Design review of a minibinder against a Marinobacter esterase

The binder covered a surface of a Marinobacter esterase where two helices presented acidic side chains around a hydrophobic patch, next to a loop rich in aromatic residues. All structures and effects described here were computed from models of the interface, and none was measured.

Target sequence: MKDMPKIYYLHGFASRFDINSDKLKTLARVGPVYGHDIDYTQGSEDVIEESLDKLMQVNPDLLVGTSMGGWLAGILGAEAGIPFVAINPVTEPAHALKSWIGPGVDHQGQAYQLTDEVVSSYYPFTHYGSGLVLLDQGDELLPWNDTVRELGGYFSVHSFEGGSHRFEHMEEALELVREHVKD

The 93-residue starting minibinder, which served as the first lead: VELRVPARNASPTSSPPRPVYLEVPLRLTEVGEDVYDLEVDLSSFPLLPSADSIRVVVFREDENGKWRFNDFFRVKREEIVGRRVFVRVRVRD

Predicted complex (target, then binder):
Amino acid sequence: MKDMPKIYYLHGFASRFDINSDKLKTLARVGPVYGHDIDYTQGSEDVIEESLDKLMQVNPDLLVGTSMGGWLAGILGAEAGIPFVAINPVTEPAHALKSWIGPGVDHQGQAYQLTDEVVSSYYPFTHYGSGLVLLDQGDELLPWNDTVRELGGYFSVHSFEGGSHRFEHMEEALELVREHVKD
Amino acid sequence: VELRVPARNASPTSSPPRPVYLEVPLRLTEVGEDVYDLEVDLSSFPLLPSADSIRVVVFREDENGKWRFNDFFRVKREEIVGRRVFVRVRVRD
């Protein structure tokens, strides 16, 4: 019997790691899913280094991330040499996060402050690494055609009709995910 | 063992530049059980003059011949002397 691949999940801005979500329960059919709560208001270097510490501890076989977490999965995957799956990813965080500058409330009801300096610390999506990009064509926040244009020359991109920014095709994508981790 | 270095910290007009990754030469000295001193040569790294800091990422070869993420170090510009960095790593299983 061979071990199932360990998956490290990276959530989006102002969210949290929720192992009990339907998306993560579906993803867990590929292998055990790990993750941590990410505070993107720290800036790119602190987020990346905190995450690299977690990856050292978990030693995952695959990174999977959604939205801002898709961006992070790509960066970490490129740096740590781990294949990644980016779901409805943010490709230019310094642009995408601008509308969130200022005070706000995260998923847990905790106040946060996002500064222009922190937003400016985030660089564009990587062009390195072994990536699979999954897109819902119904994504109301991030136009899927823009993502294809930005990333299609570097990574395998699959899009699904309909859906939303949350990504509604995890079950349909499982075989693509299984195949990608084997590569 | 590979070195990967993040993009320079220069303030961009619209967004920061994408990181650049470069494999660089190193020399190993075993100093204990599974513990090595690494001398990392950064002479060929093109962004070094303008970078505020770099990240050194170390990989190990596992028992199946697959390269695995082992460790990382953030190195500030003032810590780089003679275009070299010295770090100590424990090789993990």

The first variant combined P19M and F69W. Binder Pro19 had rested on target Tyr123, and binder Phe69 on the target's hydrophobic patch of Leu52, Leu55, Met56 and Ala80. Predicted binding was greatly reduced. The complex could not be modelled reliably, so no contacts explained the loss.

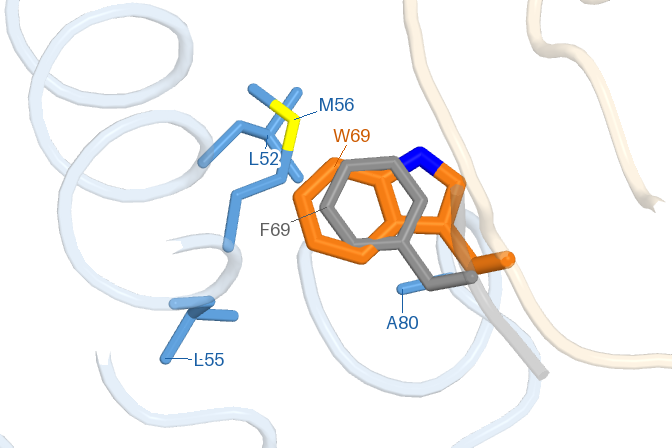
F69W beside target Leu52, Leu55, Met56 and Ala80, with the old side chain gray, the new one orange and target residues blue. In every panel, a dashed line is a polar contact in that particular model; only those that persist from model to model count as bonds in the text.

F59L and N70E changed a ring lying against target Ala80 and Gly81 and an asparagine that grazed target Met56. Predicted affinity decreased. The leucine reached only Ala80, while the glutamate stayed peripheral. Reduced coverage or added negative charge near an acidic surface may have been responsible.

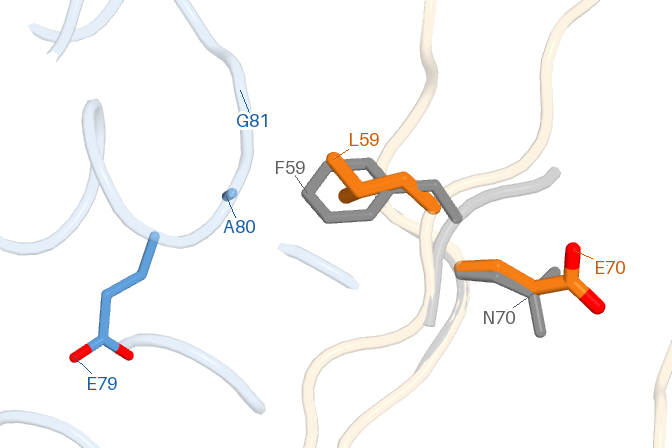
F59L and N70E with target Glu79, Ala80 and Gly81.

R4A came with P16I. Binder Arg4 had hydrogen-bonded to the target's Ala78 backbone and touched its Glu79, while binder Pro16 met target Ser120, Tyr122 and Tyr123. The pair was predicted to diminish binding. Alanine lost the hydrogen bond, a possible cause, and isoleucine settled against target Ser121 and Tyr123.

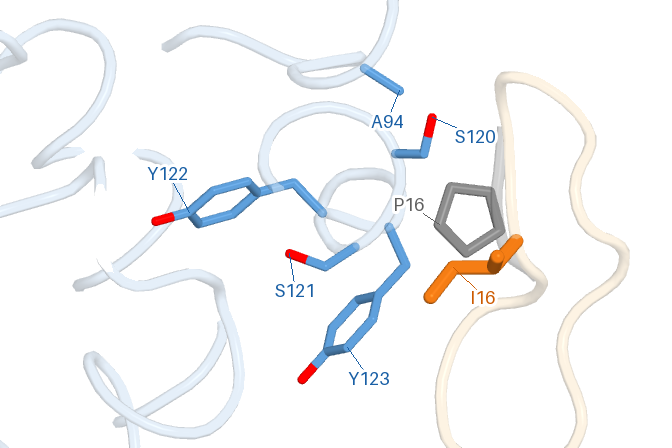
P16I with target Ser120, Ser121, Tyr122 and Tyr123.

R4N replaced the same arginine, alongside S15Y at a loop position that brushed target Ala94 and Pro124. Predicted affinity fell sharply. Asparagine made no lasting contact, and tyrosine only skimmed target Ser120, so apparently neither made up for the arginine's interactions.

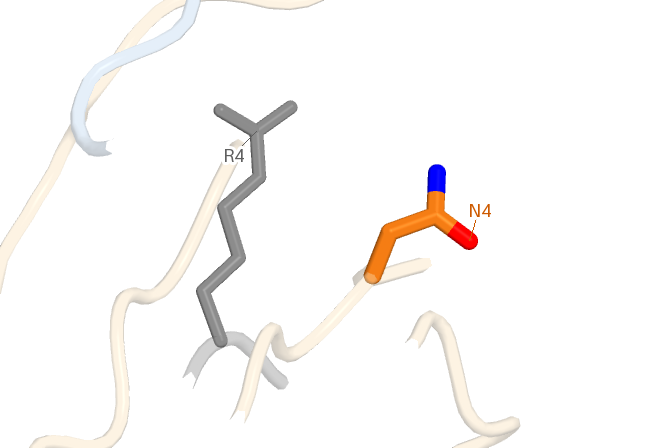
R4N, with the earlier binder superimposed on the variant's pose.

P16A and F72Y altered the proline on the target's aromatic loop and a phenylalanine lying across target Glu49, Leu52, Asp53 and Met56. Predicted binding improved, and this variant became the current lead. Tyrosine kept that packing and added hydrogen bonds to Asp53 and the Glu49 backbone, a plausible source of the gain, although it was not tested alone. The alanine only grazed target Pro124. Meanwhile, binder Arg8 engaged target Glu79 and Tyr123 as binder Arg4 lost its contacts.

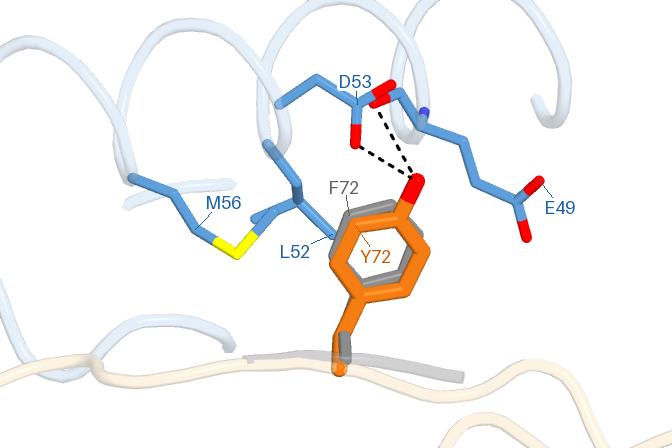
F72Y with target Glu49, Leu52, Asp53 and Met56.

Next came Y21F and R55Y. Binder Tyr21 had touched target Ala78 and Tyr128 and hydrogen-bonded to Glu79, while binder Arg55 formed salt bridges with target Glu45, Glu49 and Glu79. The combination was predicted to be severely damaging. No dependable pose emerged, though removing two polar partners of Glu79 at once was a plausible cause.

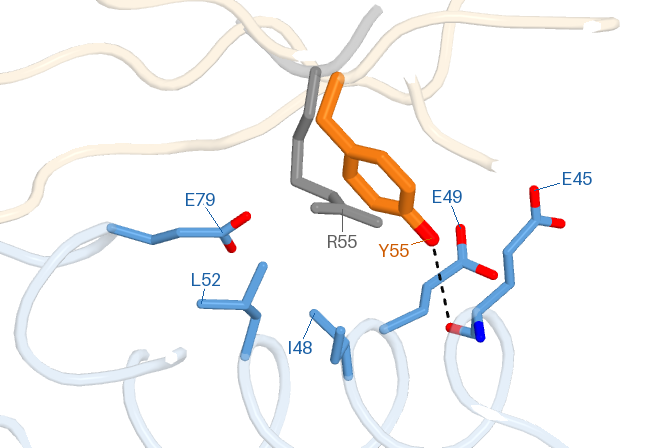
R55Y with target Glu45, Ile48, Glu49, Leu52 and Glu79.

F69T, made alone, replaced the ring on the hydrophobic patch. Predicted affinity decreased steeply. Threonine reached only target Met56, and was probably too small and polar to cover the rest.

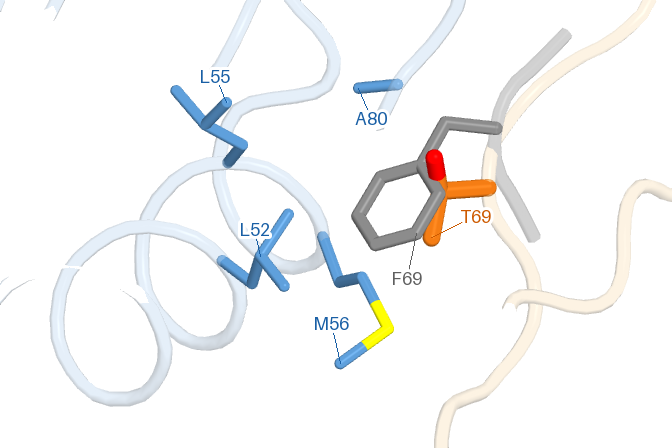
F69T with target Leu52, Leu55, Met56 and Ala80.

P6R and S11P changed a strand proline with no stable target contact and a loop serine resting on target Tyr123. They were predicted to boost binding, and both were carried forward. The arginine lightly touched target Ala78, and the new proline made no lasting contact, but binder Pro12 now lay against Tyr123. The benefit may have been indirect, through loop shape.

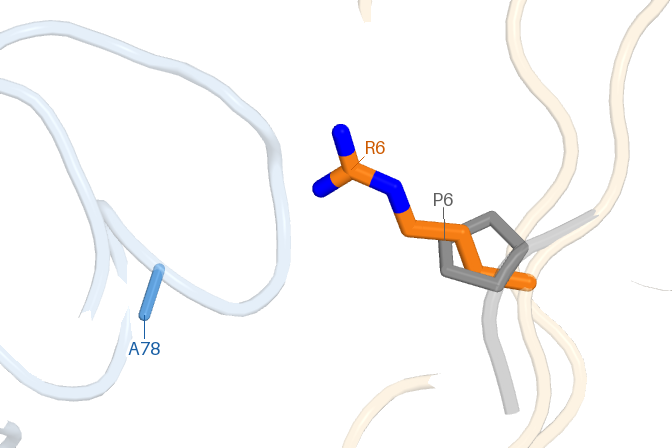
P6R with target Ala78.

R18Q was paired with F69R, another substitution on the hydrophobic patch. Binder Arg18 had lain against target Pro124 and hydrogen-bonded to the target's His127 and Phe125 backbone. Predicted binding was far weaker, and the binder could not be placed with confidence. Burying a charge among nonpolar residues could have been costly, as could disturbing the loop hydrogen bonds.

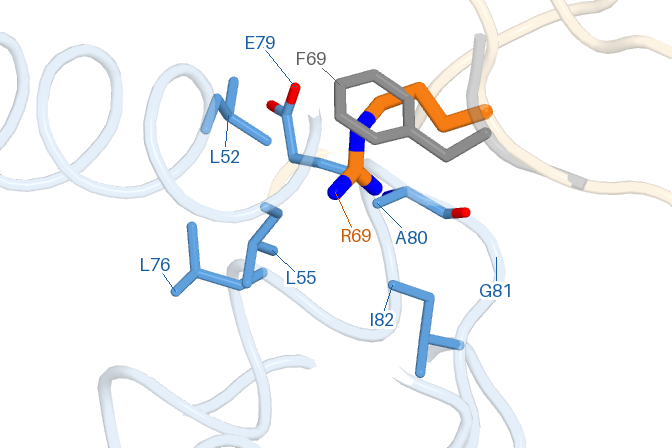
F69R superimposed on the earlier pose, near target Leu52, Leu55, Glu79 and Ala80.

A10I enlarged a side chain that had only just reached target Glu45. Predicted affinity increased, and the mutation joined the current lead. Isoleucine packed against Glu45, probably using its extra bulk to meet the glutamate's nonpolar stem. Binder Pro17 also gained contact with target Pro124.

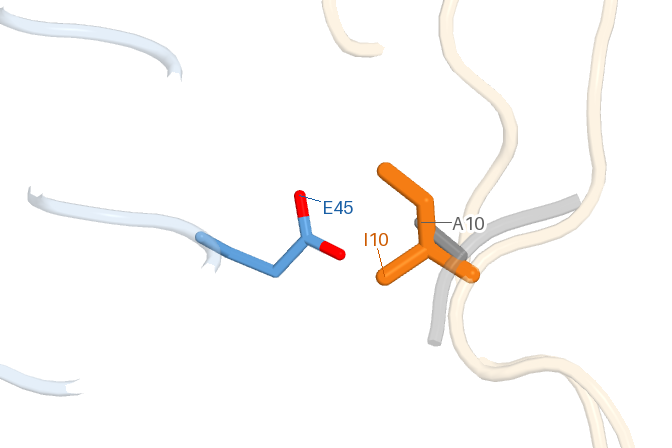
A10I with target Glu45.

R74F replaced an arginine that lay against target Glu49 and formed a salt bridge with it. Predicted binding was reduced. The ring preserved the packing without the salt bridge, suggesting that charge mattered here.

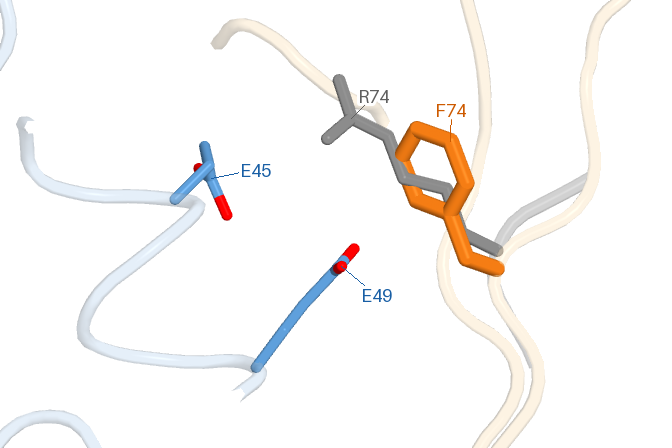
R74F with target Glu45 and Glu49.

R74D and R92E reversed the charges of that arginine and of binder Arg92, which had touched target Met56 and hydrogen-bonded to its backbone. A large drop in predicted affinity followed. The aspartate sat close to target Glu49, where repulsion was likely, and the new glutamate lost hold of the target.

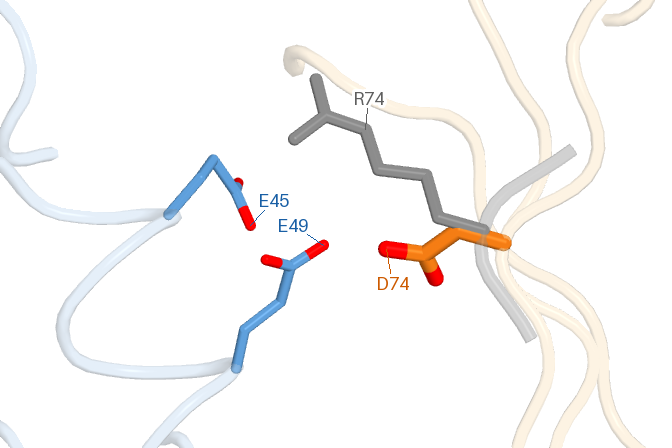
R74D with target Glu45 and Glu49.

P19E and R55K changed a proline on target Tyr123 and the arginine amid the target's glutamate cluster. Together they were predicted to diminish binding greatly. Lysine retained the salt bridges, whereas the new glutamate left Tyr123 and merely brushed target Tyr128. Binder Arg8, Ile10 and Tyr21 also lost contacts. This pointed toward P19E, although no variant isolated it.

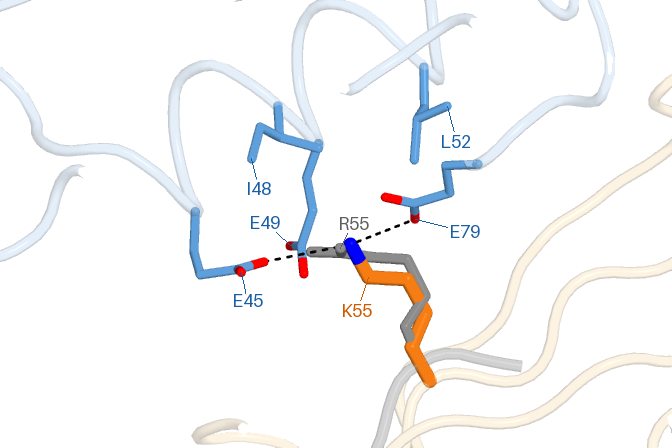
R55K with target Glu45, Ile48, Glu49, Leu52 and Glu79.

R55P revisited that arginine, together with V57Y at a nearby valine that had scarcely reached target Glu79. This variant was predicted to be highly damaging. The new tyrosine met target Leu52 and hydrogen-bonded to Glu79, but proline made no stable contact, and binder Tyr72 lost its hydrogen bonds. The missing salt bridges, perhaps with a distorted strand, probably outweighed the additions.

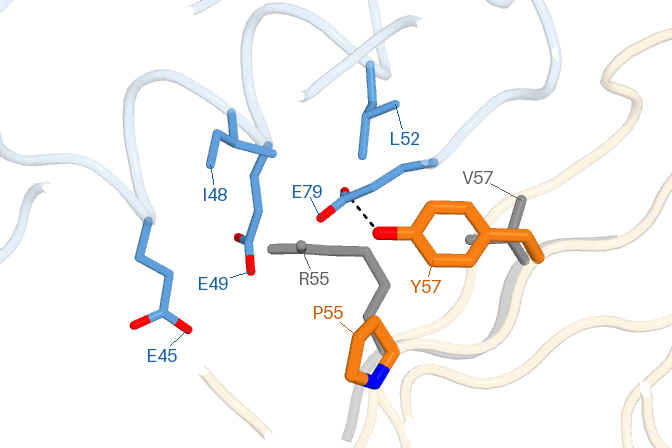
R55P and V57Y with target Glu45, Ile48, Glu49, Leu52 and Glu79.

R74Q and R92Y put neutral residues in place of the arginines on target Glu49 and Met56. Predicted affinity decreased. Glutamine offered Glu49 a hydrogen bond, likely a poor substitute for a salt bridge, and tyrosine found no steady partner.

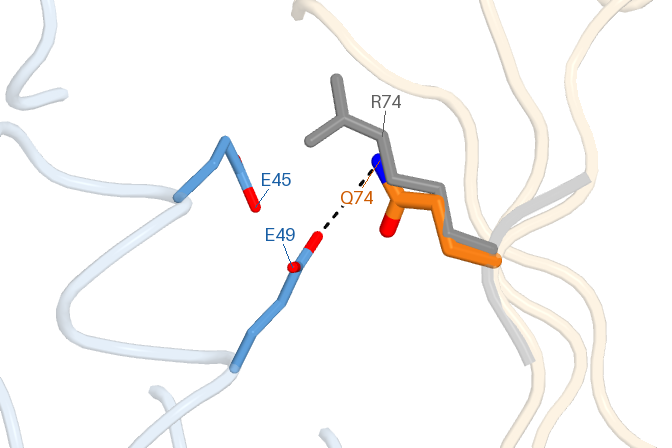
R74Q with target Glu45 and Glu49.

R8P was combined with E63L. In the current lead, Arg8 formed salt bridges with target Glu45 and Glu79 and a hydrogen bond with target Tyr123, while binder Glu63 had no lasting contact. Predicted binding was much reduced. Proline only grazed Glu79, leucine stayed off the interface, and binder Ile10, Pro12 and Pro17 lost their packing. Removing the arginine had probably loosened this whole segment.

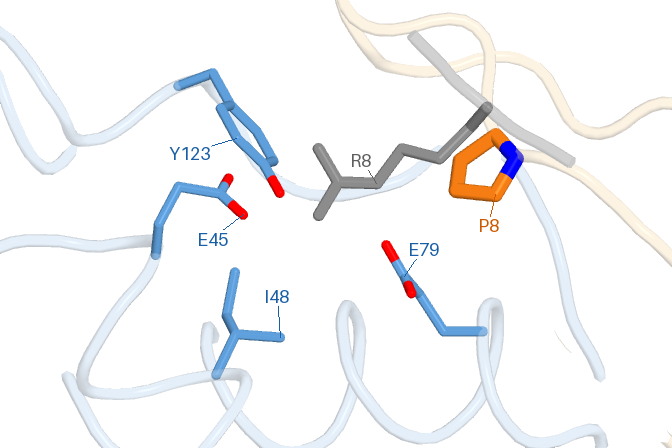
R8P with target Glu45, Ile48, Glu79 and Tyr123.

F69W, now on its own, enlarged the ring on the hydrophobic patch. It was predicted to diminish binding. Tryptophan covered the same residues and also reached target Ile82, but binder Arg68 lost its hydrogen bond to target Asn59, and binder Tyr72 lost packing against target Glu49 and Asp53. The larger ring may have displaced its neighbours.

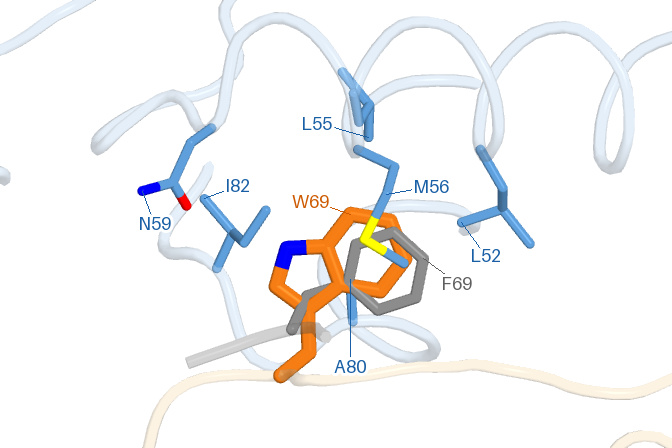
F69W with target Leu52, Leu55, Met56, Asn59, Ala80 and Ile82.

The best design carried P6R, A10I, S11P, P16A and F72Y. Its predicted binding was greatly improved over the start, and its interface was modelled with confidence.

Final sequence: VELRVRARNIPPTSSAPRPVYLEVPLRLTEVGEDVYDLEVDLSSFPLLPSADSIRVVVFREDENGKWRFNDYFRVKREEIVGRRVFVRVRVRD

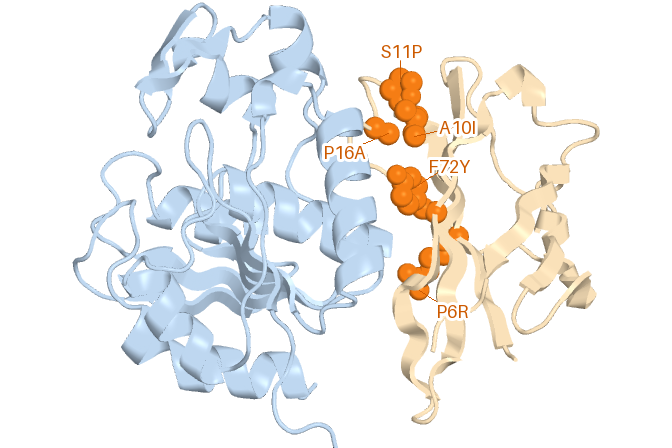
The final complex, with the target pale blue, the binder pale orange and the mutated side chains as orange spheres.

For this target, the predictions favored an aromatic centre ringed by positive charge. At binder position 69, phenylalanine suited the hydrophobic patch better than threonine or tryptophan, and binder Tyr72 combined packing with hydrogen bonds at its edge. Binder Arg8, Arg55 and Arg74 matched the acidic cluster of target Glu45, Glu49 and Glu79, supported by binder Ile10 and Tyr21. The binder's Pro12, Pro17, Arg18 and Pro19 held the target's aromatic loop, while binder Phe59, Arg68 and Arg92 lined the rim, though none of these was tested singly. The predictions argued against resizing the ring at position 69 or giving up the positive charge at position 74. Less directly, paired mutations warned against proline at binder positions 8 and 55 and against new acidic side chains near this already acidic surface.